Designing a nanobody against scallop bursicon beta

The target was bursicon beta from the scallop family, Pectinidae.

Its sequence was: MTFSVIATLMLCMFLRGGESLVDNCETKQIEMNIVRTLPVSYGGRSRNAVCVANVLVNECDGTCVSRVTPSVSQFPGFDKICKCCSESRLITREITLTECRDGNQVLENVHLTTSYSEPAGCACQSCQN

The binder was a nanobody that began as: QVQLQESGGGLVQAGGSLRLSCAASGRTFSIKVMGWFRQAPGKEREFVATVRWSDGSTVYADFVKGRFTLSRDNAKNMVYLQMNSLKPEDTAVYYCGAGRSGRPVPFEDEYNYWGQGTQVTVSS

Predicted complex (target, then binder):
Amino acid sequence: MTFSVIATLMLCMFLRGGESLVDNCETKQIEMNIVRTLPVSYGGRSRNAVCVANVLVNECDGTCVSRVTPSVSQFPGFDKICKCCSESRLITREITLTECRDGNQVLENVHLTTSYSEPAGCACQSCQN
Amino acid sequence: QVQLQESGGGLVQAGGSLRLSCAASGRTFSIKVMGWFRQAPGKEREFVATVRWSDGSTVYADFVKGRFTLSRDNAKNMVYLQMNSLKPEDTAVYYCGAGRSGRPVPFEDEYNYWGQGTQVTVSS
């Protein structure tokens, strides 16, 4: 699962030039289409089922303050602050897949599950890991 | 109507890369999803990847495992499939499909328009 975070820091209270920037990193739900190929026993035969589900998942969305300043302690050098809006905690969810097929054949009454990880919380933190 | 034209196929050694392109023309404003399927000799057509036009969300088949990246250029009505770390098992005719339903799913009947295909051959 890949999360992309883009936000514009545009608030009416920040309209004067040189106003402070603030982190704006939040957990947001988006639709995700999950596709899995899973082995299944169907009609007494081992087959591969292609299954889909549309689920609401959490993503981290927003902006974080970044700046690069000439270093006062290293020359030549820079002090860098670079933060990313990313998961502060993860949870694993299990779901039941709603549509399964083998090729064009719909596999009825098949019960299959899969799991995925999603953010349980989001924060501005180091872009390393 | 909508016409789809694939390009970028060819012969490549295992471990190599290819980039496939699909250009849509005609009544392209009706297209809601575009994607790639492939068909090896003697096998059924198999889903590779698709993208929903409205939000750019992508869906990949499990076998891709990060080796392929689907991207789009909305202004040109094009999708691209960057294929890296190619294996002999990836040898197939690759077909571009486009659908009006807006469901980015791996099922052929959700895709209303198809290109003629481009051959990808991966040698060992």

The site lay mostly on the target's strands, where Ile30, Val35, Val50 and Val52 offered nonpolar surface among polar Asn33, Thr37 and Asn54, acidic Glu31, Glu59 and Glu99, and basic Arg36 and Arg101. A loop added Gly103 and Asn104. Numbering here is sequential along each chain, with no antibody scheme.

Structures and binding effects alike were computed, not measured. Each candidate was built on the best design so far, the reference, and compared with it.

The first candidate put glycine in place of Arg52 in CDR2, and was predicted to bind far more weakly. The arginine had formed a salt bridge with the target's Glu31. Glycine has no side chain to offer, and the model could no longer place the nanobody reliably, which suggested that the arginine helped anchor it.

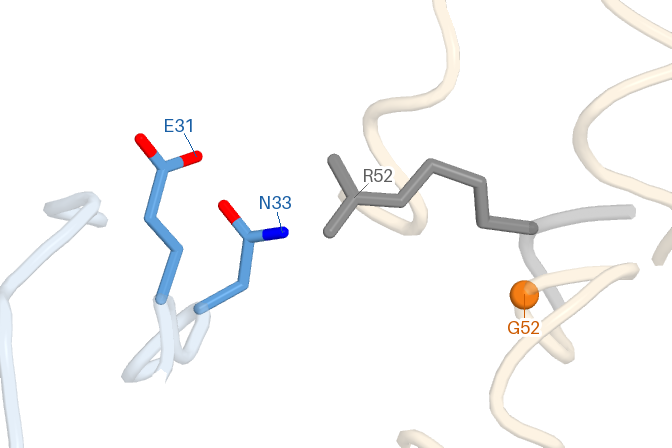
Glycine in place of Arg52 is shown near the target's Glu31 and Asn33, with the old side chain gray, the new residue orange and the target blue. These views use one predicted model apiece and draw its polar contacts as dashes; only those that persist from model to model count as bonds in the text.

Glycine in place of Pro104, in CDR3, left predicted binding about the same. Proline had rested against the target's Asn33, whereas glycine made a backbone hydrogen bond to it. The binder's Arg52 and Asp62 gained contacts with the target's Glu31 and Thr37, while its Pro106 lost touch with Val50. These changes may have balanced out, and proline was kept.

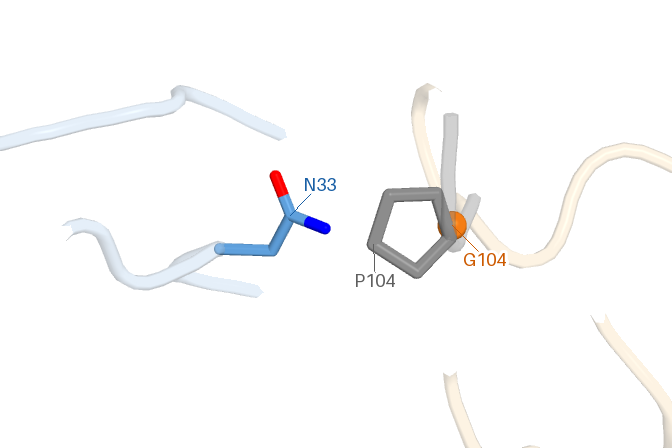
Glycine in place of Pro104 is shown with the target's Asn33.

With serine in place of Arg103, also in CDR3, the nanobody was far less likely to bind, by the model. Arginine had paired with the target's Glu99, a salt bridge that short, neutral serine cannot make. No dependable binding position emerged.

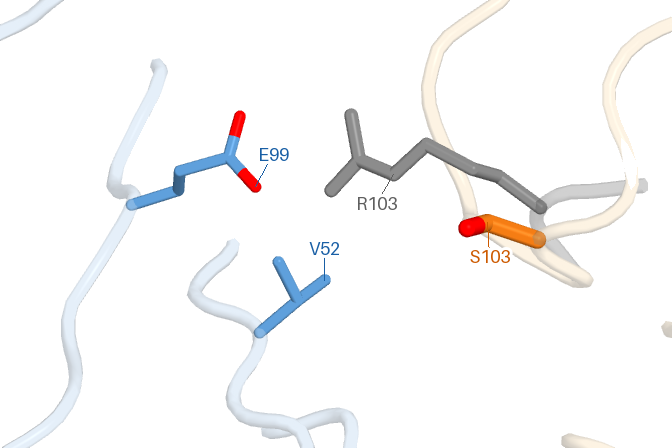
Serine in place of Arg103 is overlaid on the earlier pose, with the target's Val52 and Glu99.

Leucine in place of Val59, in CDR2, was predicted to weaken binding. Valine had sat against the target's Val35. Leucine is also nonpolar but longer, so it may have fitted poorly, though the complex was too uncertain to tell. The starting design remained the reference.

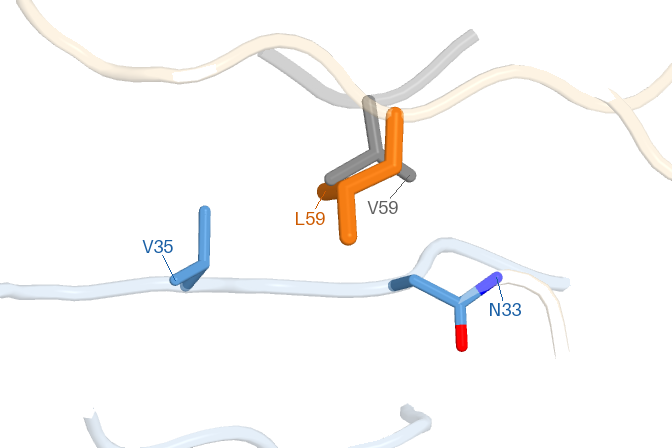
Leucine in place of Val59 appears with the target's Asn33 and Val35.

The next candidate combined arginine in place of Ser57 and threonine in place of Val59, both in CDR2, with serine in place of Glu108 in CDR3. It outperformed the reference in silico. Ser57 had lacked a stable partner, but arginine lay against the target's Ile30 and formed a salt bridge with Glu59. Threonine, shaped like valine but polar, met the target's Asn33 instead of Val35. Ser108 hydrogen bonded to the target's Asn104, which glutamate had only grazed, and the binder's Pro104 gained a backbone hydrogen bond to Asn33. No replacement could be credited alone, and all three entered the new reference.

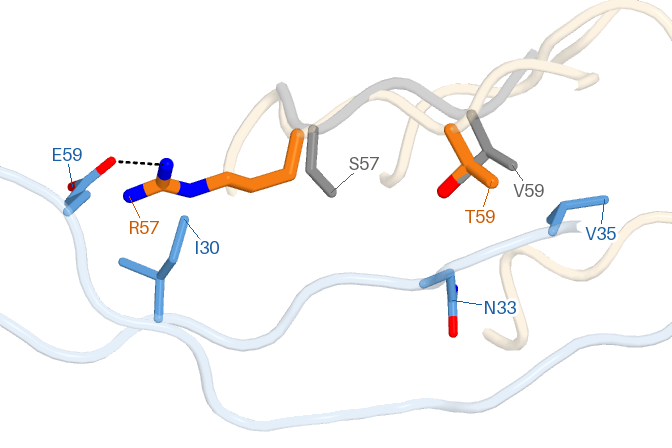
Threonine in place of Val59 and arginine in place of Ser57 appear with the target's Ile30, Asn33, Val35 and Glu59.

A candidate with lysine in place of Arg103 was predicted to bind more weakly. Arginine had bridged to the target's Glu99 despite the like charge of nearby Arg101, whereas lysine found no lasting contact. Positive charge alone seemed insufficient in this setting, perhaps because lysine is shorter and lacks arginine's broad hydrogen-bonding tip.

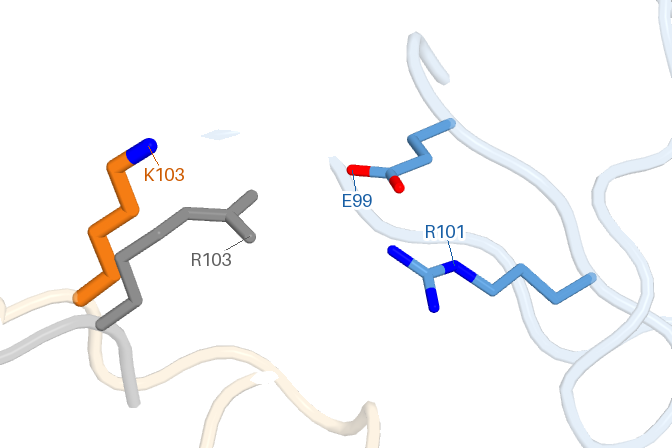
Lysine in place of Arg103 is shown with the target's Glu99 and Arg101.

Phenylalanine in place of Pro104 underperformed in silico. The backbone hydrogen bond to the target's Asn33 survived, but the binder's Arg52 lost its salt bridge to Glu31. The bulky ring may have disturbed the neighboring loop.

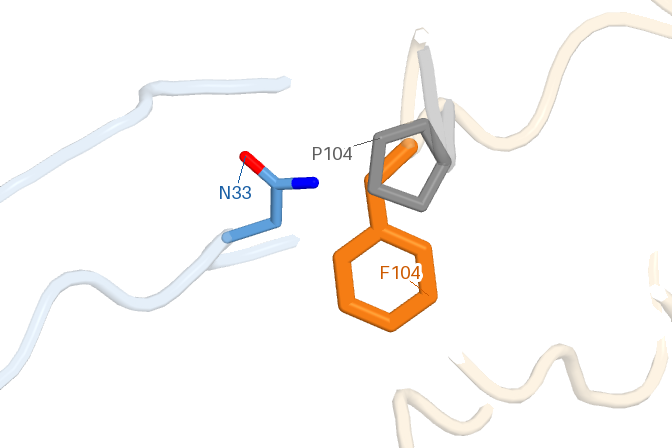
Phenylalanine in place of Pro104 appears with the target's Asn33.

Serine in place of Arg103, now tried on the newer reference, was predicted to weaken binding. It gave up the salt bridge to the target's Glu99 and merely brushed Asn33. The binder's Arg52 also lost its bridge to Glu31, so the cost apparently spread beyond one residue.

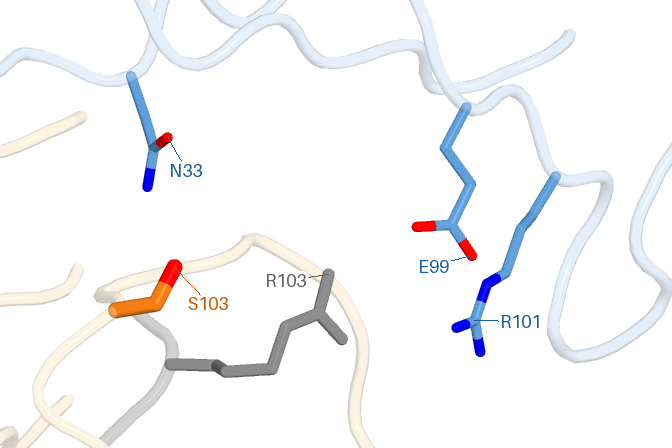
Serine in place of Arg103 is shown with the target's Asn33, Glu99 and Arg101.

Asparagine in place of Pro104 made little difference to predicted binding. It kept the backbone hydrogen bond to the target's Asn33 and also bonded to it through the side chain. Such a bond may gain little, since polar groups must shed water to form it. The reference stood.

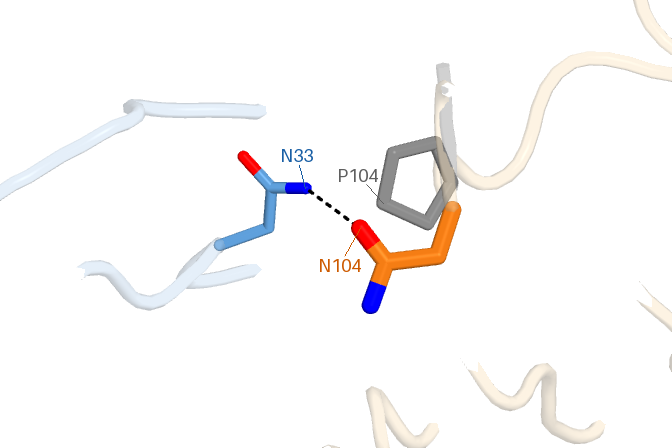
Asparagine in place of Pro104 appears with the target's Asn33.

Tyrosine in place of Asp109, in CDR3, made binding far less likely, by the model. Aspartate had formed a salt bridge with the target's Arg101 and leaned on Asn104. A large neutral ring cannot supply that charge pairing, which may explain why the nanobody's placement became unreliable.

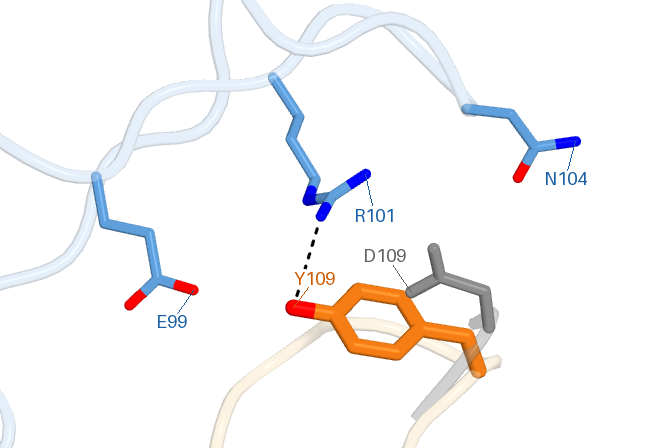
Tyrosine in place of Asp109 is shown with the target's Glu99, Arg101 and Asn104.

With glycine in place of Pro106, in CDR3, the nanobody was predicted to bind more tightly. Proline had nestled against the target's Val35, Val50 and Val52, which glycine only skimmed, so the local contacts did not explain the gain. Elsewhere, the binder's framework Asp62 gained a salt bridge to the target's Arg36. The binder's Pro104 traded its hydrogen bond to Asn33 for contact with Val52, and its Arg52 exchanged the salt bridge with Glu31 for a hydrogen bond to that residue's backbone. A more flexible loop may have let the interface resettle. This candidate became the reference.

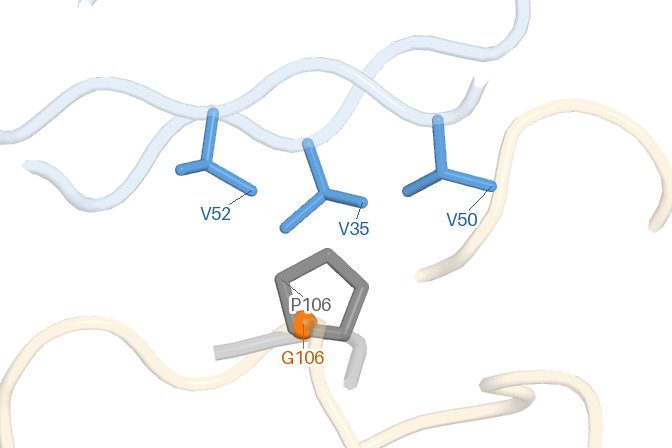
Glycine in place of Pro106 appears with the target's Val35, Val50 and Val52.

Tyrosine in place of Arg57, tyrosine in place of Phe107 and serine in place of Asp109 together underperformed by a wide margin in silico. Arg57 and Asp109 had paired with the target's Glu59 and Arg101, while Phe107, in CDR3, had lain across the target's Val50, Val52, Glu99 and Arg101. Lost charges or a hydroxyl beside the valines could have hurt, but with no trustworthy complex and three replacements at once, the cause stayed unresolved.

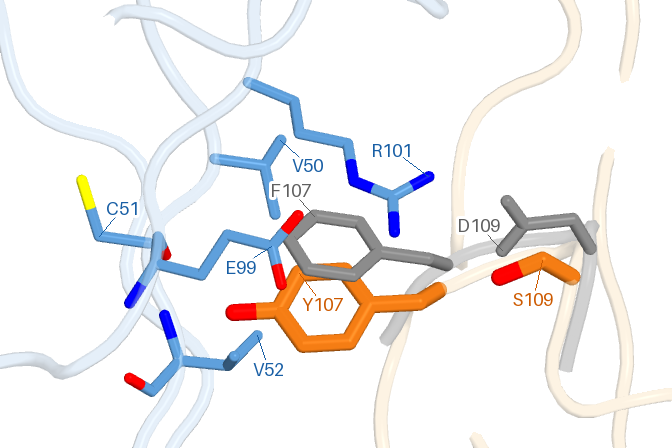
Tyrosine in place of Phe107 and serine in place of Asp109 are overlaid on the earlier pose, with the target's Val50, Val52, Glu99 and Arg101.

Another candidate carried asparagine in place of Arg52, leucine in place of Gly102 and phenylalanine in place of Asp109, and was predicted to bind far more weakly. It removed the side chains that had held the target's Glu31 and Arg101, and added bulk where CDR3 had just reached Asn33. The model found no convincing arrangement. This echoed the earlier losses at binder positions 52 and 109 without isolating either.

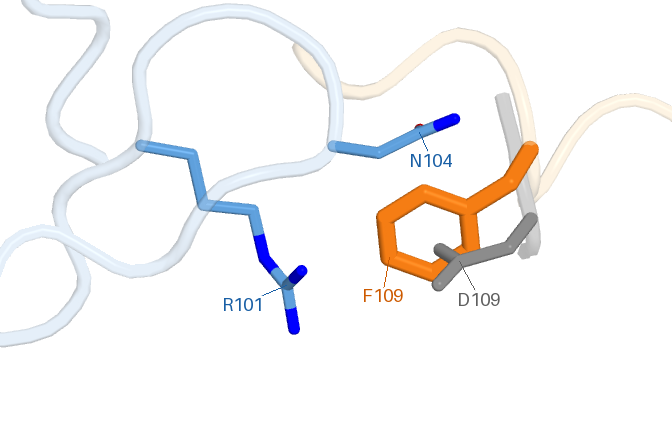
Phenylalanine in place of Asp109 is shown with the target's Arg101 and Asn104.

Predicted binding was essentially unchanged by serine in place of Gly102. Both residues made only glancing contact with the target's Asn33, so a small side chain seemed tolerated but had little to do. Glycine stayed.

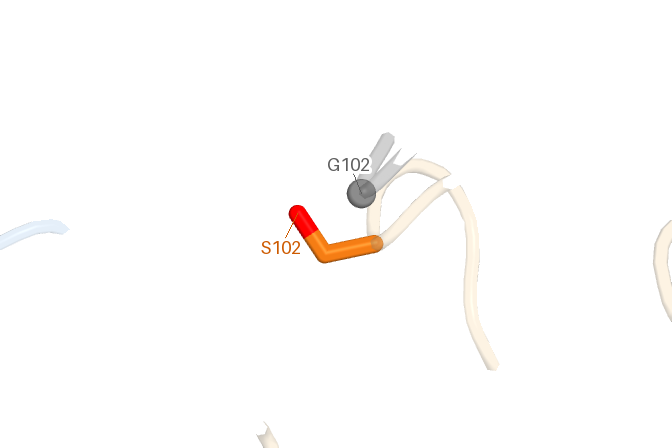
Serine in place of Gly102 is shown with no target residue near enough to draw.

Glutamine in place of Glu110, in CDR3, was predicted to strengthen binding. Neither residue held a consistent contact with the target, so the contacts gave no explanation. Removing a negative charge might have suited the site's glutamates or altered the loop's shape. The replacement was carried into the reference.

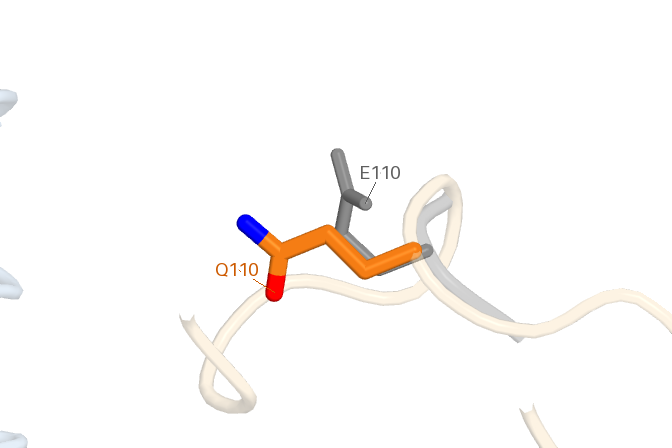
Glutamine in place of Glu110 appears with no target residue close enough to include.

Lysine in place of Arg103, tried on this reference, performed about equally in silico. By now the arginine had left the target's Glu99 to lie against Glu31 and Asn54, forming a salt bridge with Glu31. Lysine reproduced those contacts, which suggested that it could serve when an acidic partner was within reach. Arginine was retained.

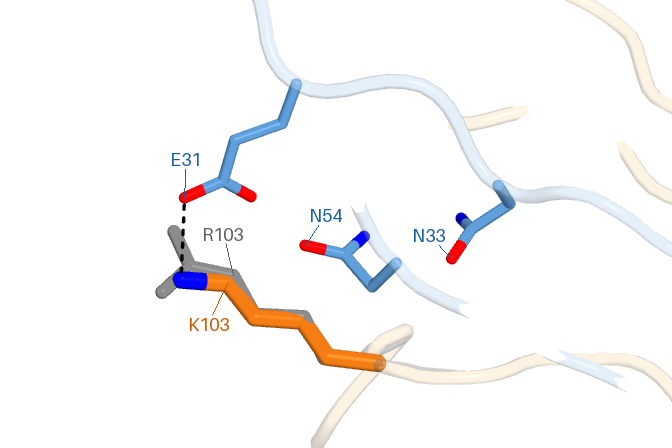
Lysine in place of Arg103 is shown with the target's Glu31, Asn33 and Asn54.

The best design overall carried Arg57, Thr59, Gly106, Ser108 and Gln110 as its replacements. It was predicted to bind far more tightly than the starting nanobody, with a confidently modelled interface.

Its sequence was: QVQLQESGGGLVQAGGSLRLSCAASGRTFSIKVMGWFRQAPGKEREFVATVRWSDGRTTYADFVKGRFTLSRDNAKNMVYLQMNSLKPEDTAVYYCGAGRSGRPVGFSDQYNYWGQGTQVTVSS

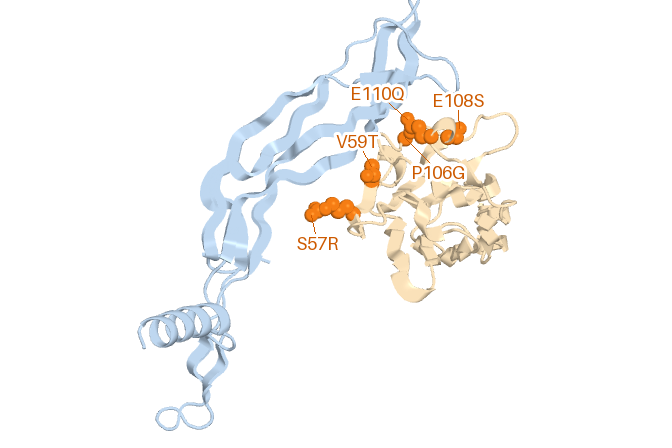
The whole final complex is shown with the target pale blue, the binder pale orange and the side chains that differ from the start as orange spheres.

What the predictions favored was a binder that matched the charges around this target's valines. Arginines at binder positions 52 and 103 engaged the target's Glu31, arginine at 57 paired with Glu59, and aspartates at 62 and 109 paired with Arg36 and Arg101. The valines were covered by the binder's Phe107, Pro104, Thr59 and framework Phe47. Single replacements most clearly supported keeping Arg52, Asp109 and a long positive side chain at 103, where arginine was more dependable than lysine.

The predictions also favored flexible glycine at binder position 106 and neutral glutamine at 110, while Arg57, Thr59 and Ser108 were supported only as a group. They tolerated glycine or asparagine at 104 and serine at 102. They disfavored leucine at 59, phenylalanine at 104 and, above all, the uncharged replacements tried at 52, 103 and 109.